# Replacements in a minibinder against 8-oxo-dGTP diphosphatase

The target is 8-oxo-dGTP diphosphatase from Pseudomonadota.

Target sequence: MTIHVVAGALVDDSRVLLAQRKPDAHLGGLWEFPGGKVEPGEDAGSALKRELSEEIGILVVNAEPLLAHTHHYPDKSVLLDVWTVTQWEGEPHGREGQRLAWVAAPEIPDWPLPAADAPVVAKLIASLEAKA

Starting binder sequence: MRLSDEEVERLLEEDAEIEIFEAARGRRGVYVVVNVFLKDVRVDRELVRQLFEAAKARAERRVGAELEVLMKEYEISEDGRAVSLTSFFRARRR

Computed backbone of the complex, before any changes:
Amino acid sequence: MTIHVVAGALVDDSRVLLAQRKPDAHLGGLWEFPGGKVEPGEDAGSALKRELSEEIGILVVNAEPLLAHTHHYPDKSVLLDVWTVTQWEGEPHGREGQRLAWVAAPEIPDWPLPAADAPVVAKLIASLEAKA
Amino acid sequence: MRLSDEEVERLLEEDAEIEIFEAARGRRGVYVVVNVFLKDVRVDRELVRQLFEAAKARAERRVGAELEVLMKEYEISEDGRAVSLTSFFRARRR
């Protein structure tokens, strides 16, 4: 069974926004790109906009696909569909109580992340270094 | 239970799904992610250690540099017969 998850990497001046999972949530305490499951009948772009509005209170204006990668766990798979978000309206804030942090892209690997995010982080660093 | 080095390499070559993702060159070096997924084999913590070391060595040969571990995580199935191992590395290169 494969679960489709979208997430947004908000980029501002080569820094990327991470959100900390609440301590009592699944994978609590880890930092991640904000996002969530794609709902039935929903396309990835719509899911991204909905999730970022619900979680961090922004309206996505411009986003581009970065990496869609399937991570295999022993009893399920997750298609992690990450988009770079370069333009938005509103100030990001944790609407669900999560903490947020702006992190310089090369420093992201120093933060506690889910294993499924590692390929995305590697590609994101490479992408931002190519633009610098 | 410990397998020989040859037995571990055979598992990696013949039975495992392996993904190596290499990215980013700069002041912090080259970043490498290795994902190993193995099923239908009895898996314990010792085999995970052996798989990790063999996967690291394979990645080092591919990139031509020694790798520093930034993150290592694994999950073994409830029945003990499958494992997902993810390793995130950095190397300073040439």
């Amino acid at each position: 069974m494969t679960i489709h998850v979208v997430a947004g990497a908000l980029v501002d001046d080569s820094r990327v926004l991470l959100a900390q999972r609440k301590p009592d949530a699944h994978l609590g305490g880890l930092w991640e790109f904000p996002g969530g499951k794609v709902e039935p009948g929903e396309d990835a772009g719509s899911a991204l906009k909905r999730e970022l509005s619900e979680e961090i209170g922004i309206l996505v204006v411009n986003a581009e696909p970065l990496l869609a990668h399937t991570h295999h766990y022993p009893d399920k798979s997750v298609l992690l569909d990450v988009w770079t978000v370069t333009q938005w309206e509103g100030e990001p804030h944790g609407r669900e109580g999560q903490r947020l942090a702006w992190v310089a892209a090369p420093e992201i690997p120093d933060w506690p992340l889910p294993a499924a995010d590692a390929p995305v982080v590697a590609k994101l660093i490479a992408s931002l270094e190519a633009k610098a | 239970m410990r397998l020989s080095d040859e037995e571990v390499e055979r598992l990696l070559e013949e039975d495992a799904e392996i993904e190596i993702f290499e990215a980013a060159r700069g002041r912090r070096g080259v970043y490498v992610v290795v994902n190993v997924f193995l099923k239908d084999v009895r898996v314990d913590r010792e085999l995970v250690r052996q798989l990790f070391e063999a996967a690291k060595a394979r990645a080092e040969r591919r990139v031509g540099a020694e790798l520093e571990v930034l993150m290592k995580e694994y999950e073994i199935s409830e029945d003990g017969r499958a494992v997902s191992l993810t390793s995130f590395f950095r190397a300073r290169r040439r």

All structures and effects on binding here are a structure prediction model's judgments, computed rather than measured.

## Design 1: R to L at position 25, A to L at 82, F to L at 88

The starting binder is the first template, and three of its residues become leucine. Its F88 rests against target P109, A118 and V121, while its R25 and A82 only graze target E129 and P74, respectively.

Computed binding goes down. Binder L88 keeps only target V121, so leucine may be too small to span this nonpolar patch, though the other replacements could share the blame.

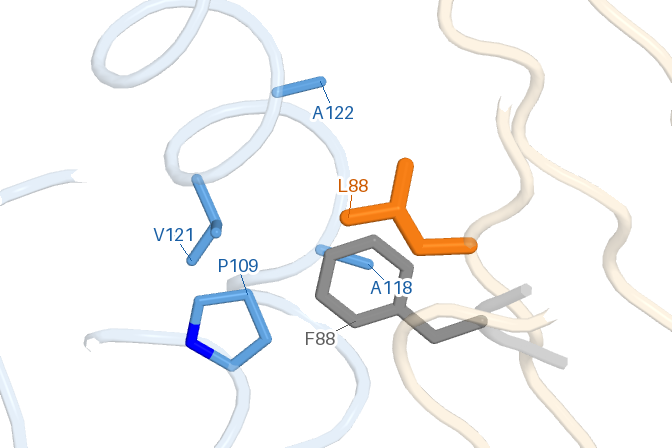
F to L at position 88 beside target P109, A118, V121 and A122, with the old side chain gray, the new one orange and target residues blue. The close-ups each come from a single predicted structure, whose polar contacts are dashed; only those that persist from model to model count as bonds in the text.

## Design 2: F to Y at position 88

This replacement adds a hydroxyl to the binder ring that covers target P109, A118 and V121.

The predicted loss is large, and the binder can no longer be placed with confidence. The hydroxyl probably crowds the patch or is buried without a hydrogen-bond partner.

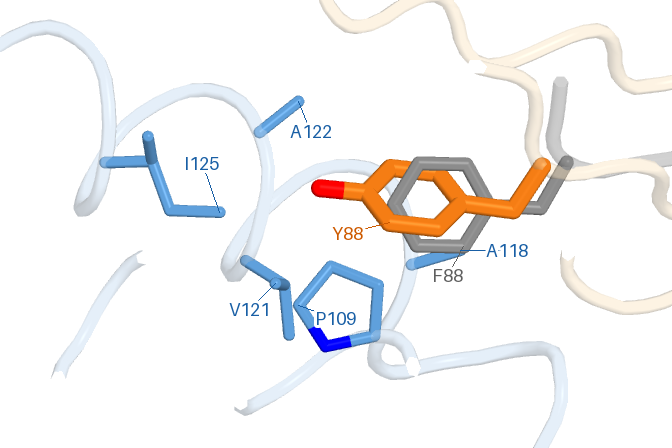
F to Y at position 88, with target P109, A118, V121, A122 and I125.

## Design 3: E to W at position 17, F to Q at 21, E to I at 75

In the template, E17 has no stable contact, F21 lies on target P119, and E75 meets target P74 near the similarly charged target D75.

The combination gives a predicted loss. Binder W17 reaches target H72 and binder I75 covers target Y73 and P74, but binder Q21 holds nothing steadily. Losing the ring at 21 may outweigh the added packing, although no design tests that alone.

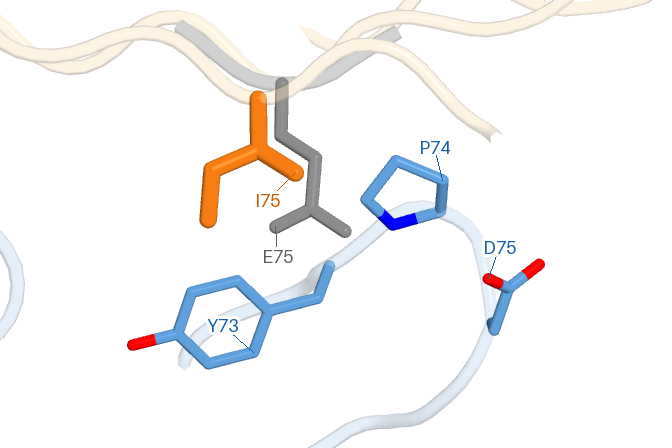
E to I at position 75, with target Y73, P74 and D75.

## Design 4: F to K at position 37

Binder F37, on the second strand, leans on target P74. Lysine substitutes a flexible, charged chain.

Computed binding drops. Binder K37 merely brushes target Y73, which suggests that a flat ring fits this stretch of the target better.

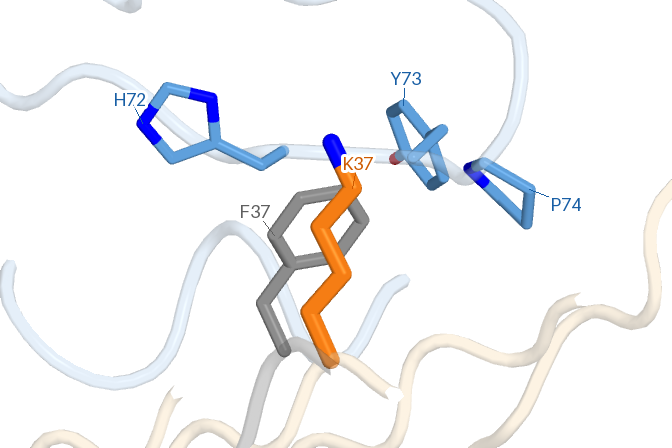
F to K at position 37, with target H72, Y73 and P74.

## Design 5: M to E at position 71

Glutamate replaces binder M71, which sits on the third strand against target A115.

A large predicted loss follows, with no reliable binding arrangement. A likely cause is the cost of stripping water from a carboxylate beside alanine, whose methyl group cannot compensate.

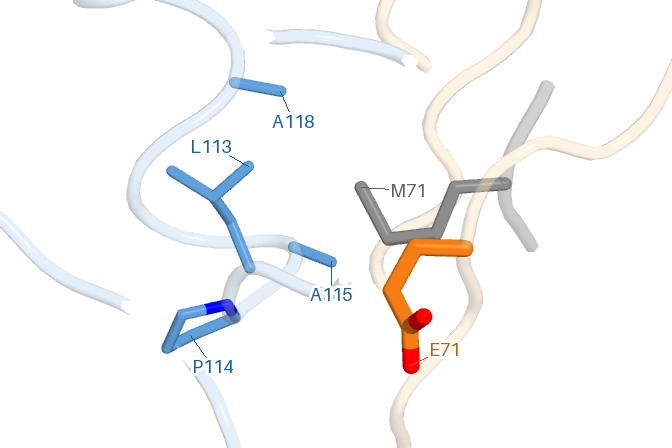
M to E at position 71, with target L113, P114, A115 and A118.

## Design 6: E to Y at position 75

Binder E75, also on the third strand, touches target P74 and holds its negative charge near target D75. Tyrosine is neutral and aromatic.

Computed binding goes up, and this becomes the template. Binder Y75 lies against target L27, Y73 and P74. Broader packing and relief of repulsion plausibly outweigh two lost contacts: binder S77 with target P74, and the hydrogen bond from binder S84 to the target H72 backbone.

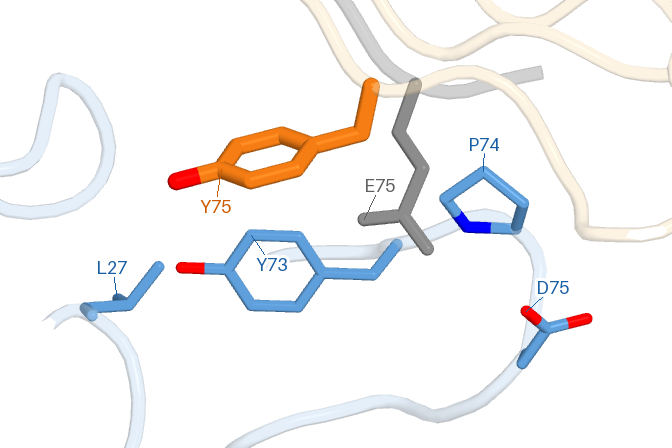
E to Y at position 75, with target L27, Y73, P74 and D75.

## Design 7: V to E at position 36, K to G at 39, E to I at 73

Binder V36 and K39 make no lasting target contact. Binder E73 sits against target P114 and A115 and hydrogen-bonds to the latter's backbone.

Computed binding falls sharply, leaving the complex too uncertain to read contacts from. Glutamate and glycine are poor strand formers and may unsettle the binder's second strand, but the replacements are not separated here.

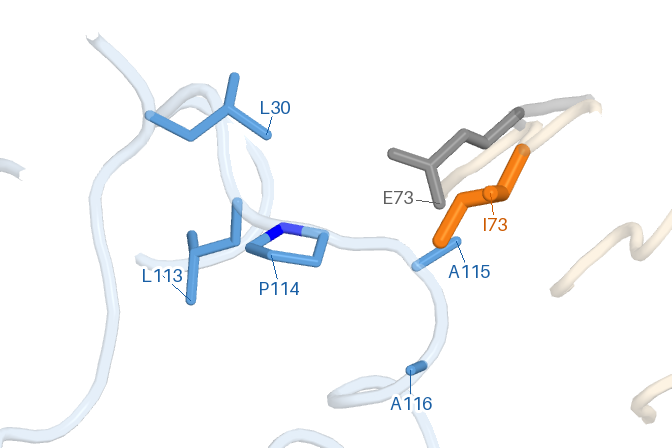
E to I at position 73, laid onto the template's pose, with target L30, L113, P114, A115 and A116.

## Design 8: V to A at position 32, V to E at 36, T to A at 86

Neither binder valine steadily touches the target. Binder T86, on the fourth strand, contacts target H71 and A115 and hydrogen-bonds to that histidine.

The result is a large predicted loss. Binder A86 keeps target A115 but loses H71, and the salt bridge from binder R28 to target E129 disappears. Both could matter, as could removing two strand-favoring valines.

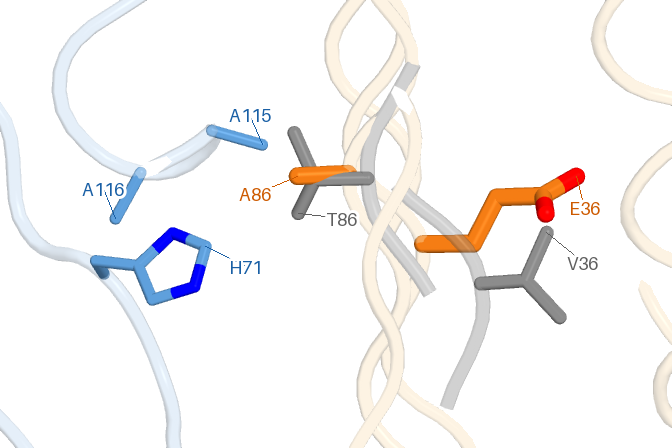
T to A at position 86 and V to E at 36, with target H71, A115 and A116.

## Design 9: E to K at position 19, E to I at 73, V to L at 83

In this template, E19 has no regular partner, E73 engages target P114 and A115, and V83 skims target P74.

Together they bring a predicted gain, and all are carried forward. Binder K19 hydrogen-bonds to the target T70 backbone, binder I73 rests on target A115, and binder L83 has no stable contact. The binder's E17, F21 and A23 also pick up target H72, H69 and A122, respectively. A better-seated first strand may explain the gain, with no single replacement taking the credit.

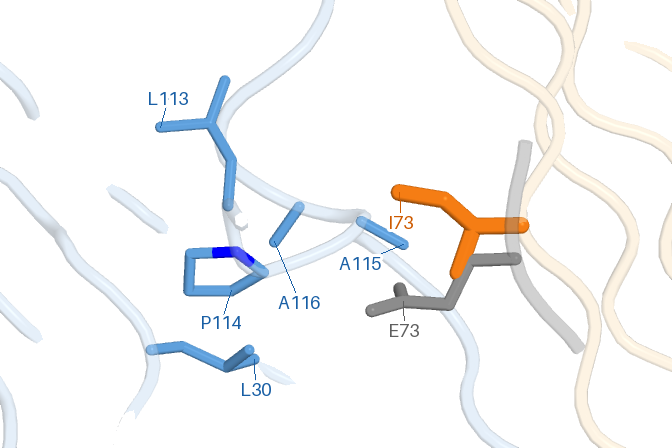
E to I at position 73, with target L30, L113, P114, A115 and A116.

## Design 10: Y to E at position 75

Binder Y75, which covers target L27, Y73 and P74, reverts to glutamate.

Computed binding goes down steeply. Binder E75 still reaches target Y73 and P74 but misses L27, so the ring's wider nonpolar contact seems important in this template.

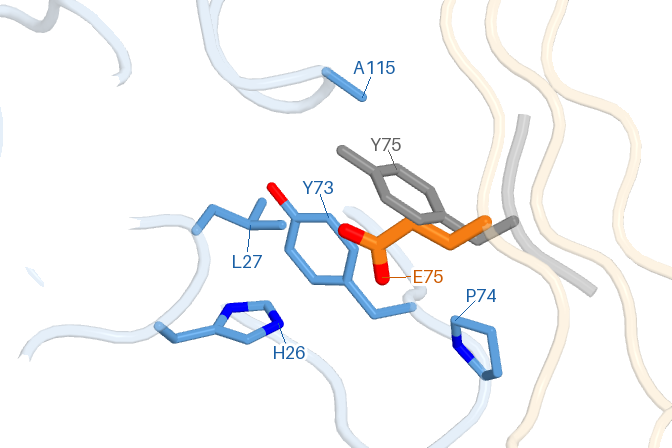
Y to E at position 75, with target H26, L27, Y73, P74 and A115.

## Design 11: F to Y at position 21, A to V at 23, S to A at 84

Binder F21 lies against target H69 and P119, and binder A23 against target A122. Binder S84 touches target P74 and again hydrogen-bonds to the target H72 backbone.

This set produces a large predicted loss and no trustworthy placement. Extra bulk facing the target helix could hold the chains apart, and alanine cannot make serine's side-chain hydrogen bond. Which matters more is unresolved.

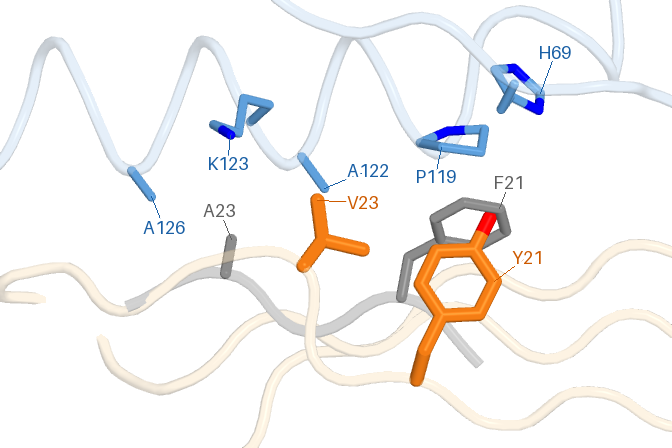
A to V at position 23 and F to Y at 21, with target H69, P119, A122, K123 and A126.

## Design 12: T to S at position 86

Binder T86 now rests on target A115. Serine keeps its hydroxyl and drops its methyl group.

The predicted loss is large, with the binder's position left uncertain. A hydroxyl alone appears insufficient, perhaps because threonine's branch fills space at the interface or stiffens the strand.

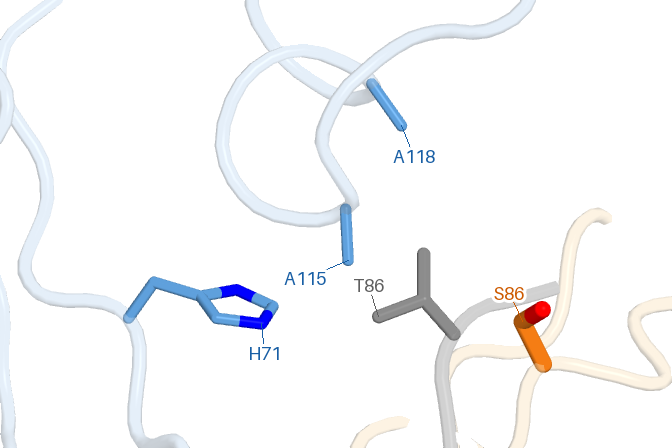
T to S at position 86, laid onto the template's pose, with target H71, A115 and A118.

## Design 13: D to E at position 5, V to E at 36, Y to E at 75

Binder D5, in the first helix, and V36 lack steady target contacts, while binder Y75 spans target L27, Y73 and P74.

Computed binding drops a long way. Binder E75 again misses target L27. That reversion alone does comparable damage in design 10, so little can be inferred about the other two replacements.

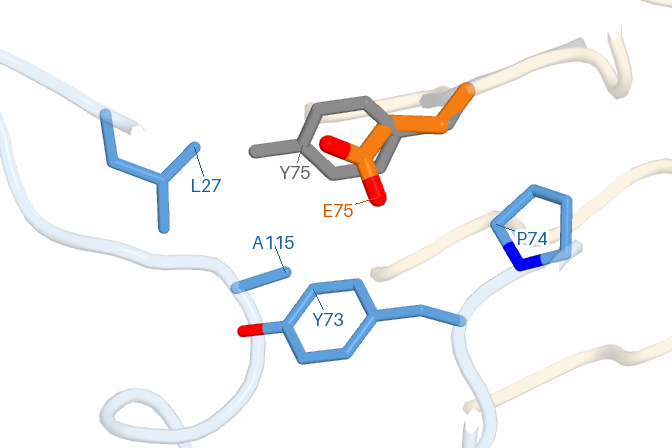
Y to E at position 75, with target L27, Y73, P74 and A115.

## Design 14: T to A at position 86

Alanine removes both the hydroxyl and the branching from binder T86, the neighbor of target A115.

The outcome is a large predicted loss, without a dependable model of the complex. Taken with serine, this points to a need for threonine's branched shape.

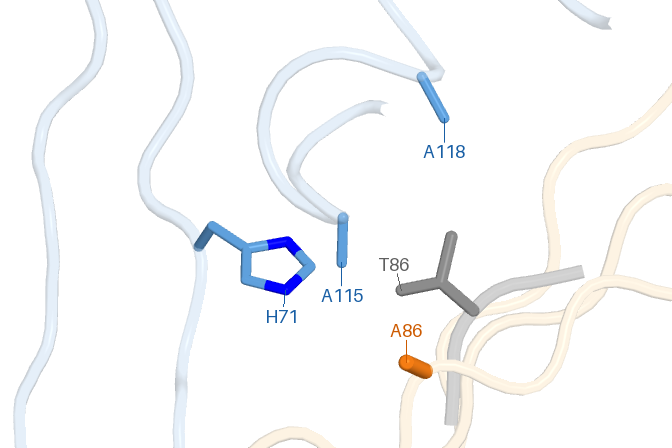
T to A at position 86, laid onto the template's pose, with target H71, A115 and A118.

## Design 15: R to G at position 27

Glycine replaces binder R27, a loop residue with no persistent target contact.

Computed binding is essentially unchanged, and the template keeps arginine. Binder G27 also finds no partner, so the side chain here probably contributes little.

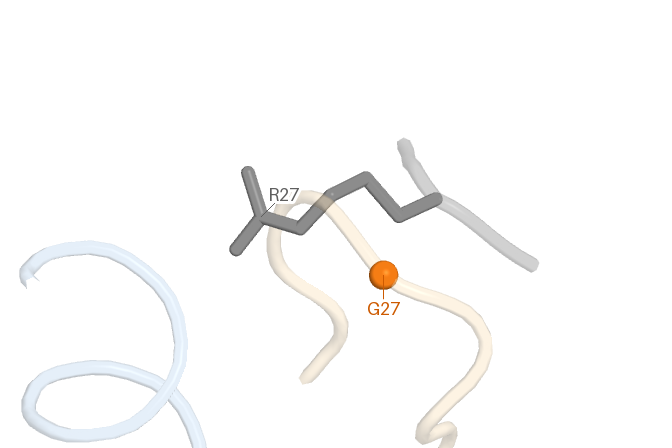
R to G at position 27, with the old binder laid onto the new pose and no target residue close enough to draw.

## Design 16: L to F at position 70

Binder L70, on the third strand, meets target P109. Phenylalanine is also nonpolar, but larger and flatter.

Computed binding falls heavily, and no convincing arrangement emerges. The ring may simply not fit where leucine does.

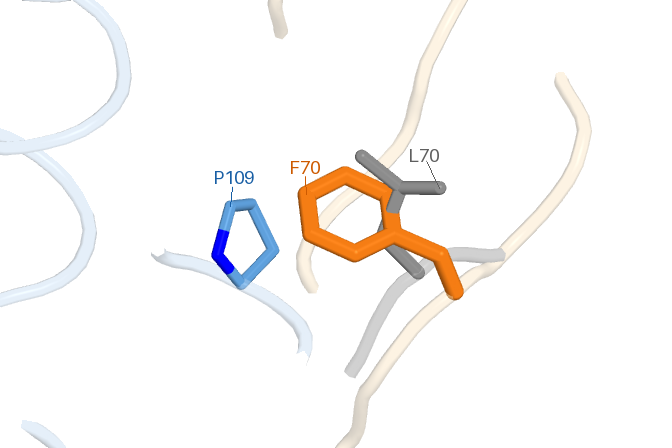
L to F at position 70, laid onto the template's pose, with target P109.

## Design 17: N to E at position 35

Binder N35, on the second strand, lightly touches target H71 and P119. Glutamate adds length and charge.

There is a large predicted loss, even though binder E35 hydrogen-bonds to target H69 and H71 and lies against the latter. Meanwhile, binder E17, K19 and A23 lose target H72, T70 and A122, respectively. The new bonds seem to come at the expense of the first strand's fit.

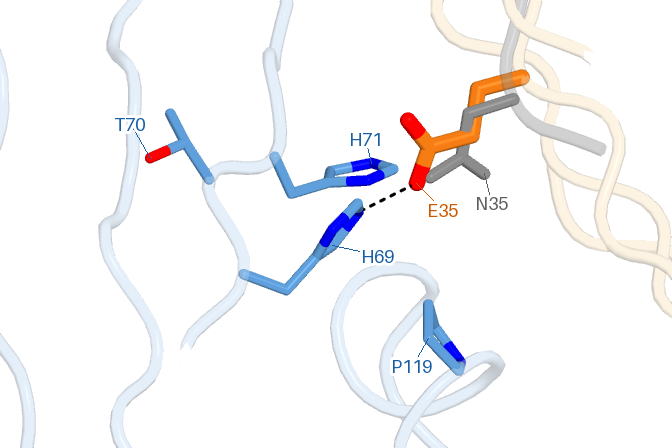
N to E at position 35, with target H69, T70, H71 and P119.

## Design 18: A to E at position 24, R to A at 25, Y to E at 75

On the binder's first strand, A24 grazes target A126 and R25 has no steady partner. Binder Y75 covers target L27, Y73 and P74.

Computed binding goes up, and all three replacements are kept. Binder E24 still only grazes target A126, but binder A25 settles against target A126 and E129. Binder R28 gains target P106 and a salt bridge to E129, which binder Y31 releases. Binder E75 retains only target P74 and again sits near the charge of target D75.

Since that reversion alone is a large predicted loss, the replacements at 24 and 25 probably more than compensate, perhaps by fitting the end of the target helix more closely.

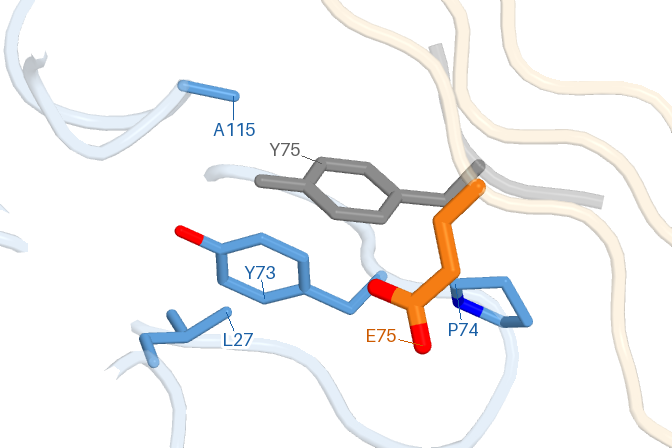
Y to E at position 75, with target L27, Y73, P74 and A115.

## The final sequence and what the predictions favor

Design 18 is the best overall, with a large predicted gain over the start. It carries E to K at position 19, A to E at 24, R to A at 25, E to I at 73 and V to L at 83.

Final binder sequence: MRLSDEEVERLLEEDAEIKIFEAEAGRRGVYVVVNVFLKDVRVDRELVRQLFEAAKARAERRVGAELEVLMKIYEISEDGRALSLTSFFRARRR

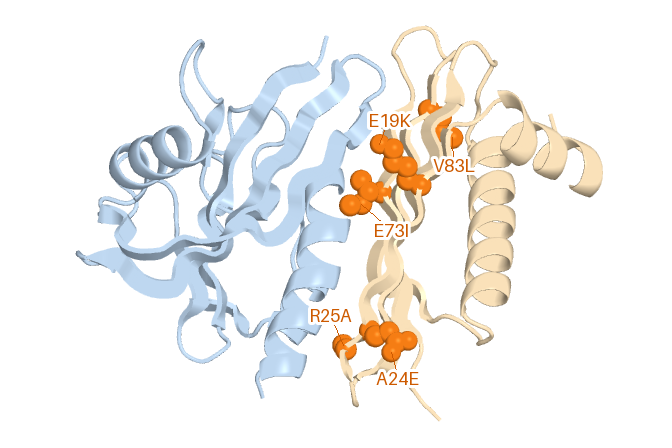
The whole final complex, with the target pale blue, the binder pale orange and side chains that differ from the start as orange spheres.

The predictions favor closely sized side chains over the target's nonpolar surface from P109 to I125. Binder F88 covers target P109, A118, V121 and A122, supported by binder L70 and M71 at target P109, and binder I73 and T86 at target A115. Binder V33 and Y31 extend this cover but are never varied. Single replacements support phenylalanine at 88, leucine at 70, methionine at 71 and threonine at 86.

Along the target's H69 to H72 strand, the favored pattern is hydrogen bonds from binder E17, K19 and S84, flanked by the rings of binder F21 and F37. Toward the end of the target helix, it is small residues at binder 23 and 25, with binder R28 paired to target E129. Several of these preferences rest on contacts or combined replacements only. At binder 75, tyrosine beats glutamate in both direct comparisons, but is untested alongside binder E24 and A25.

The predictions argue against introducing charge at binder 35, 37 or 71, a hydroxyl at 88, a ring at 70, or a smaller side chain at 86. Glutamate at binder 36 is also suspect: it always accompanies a large predicted loss, though it is never tried alone.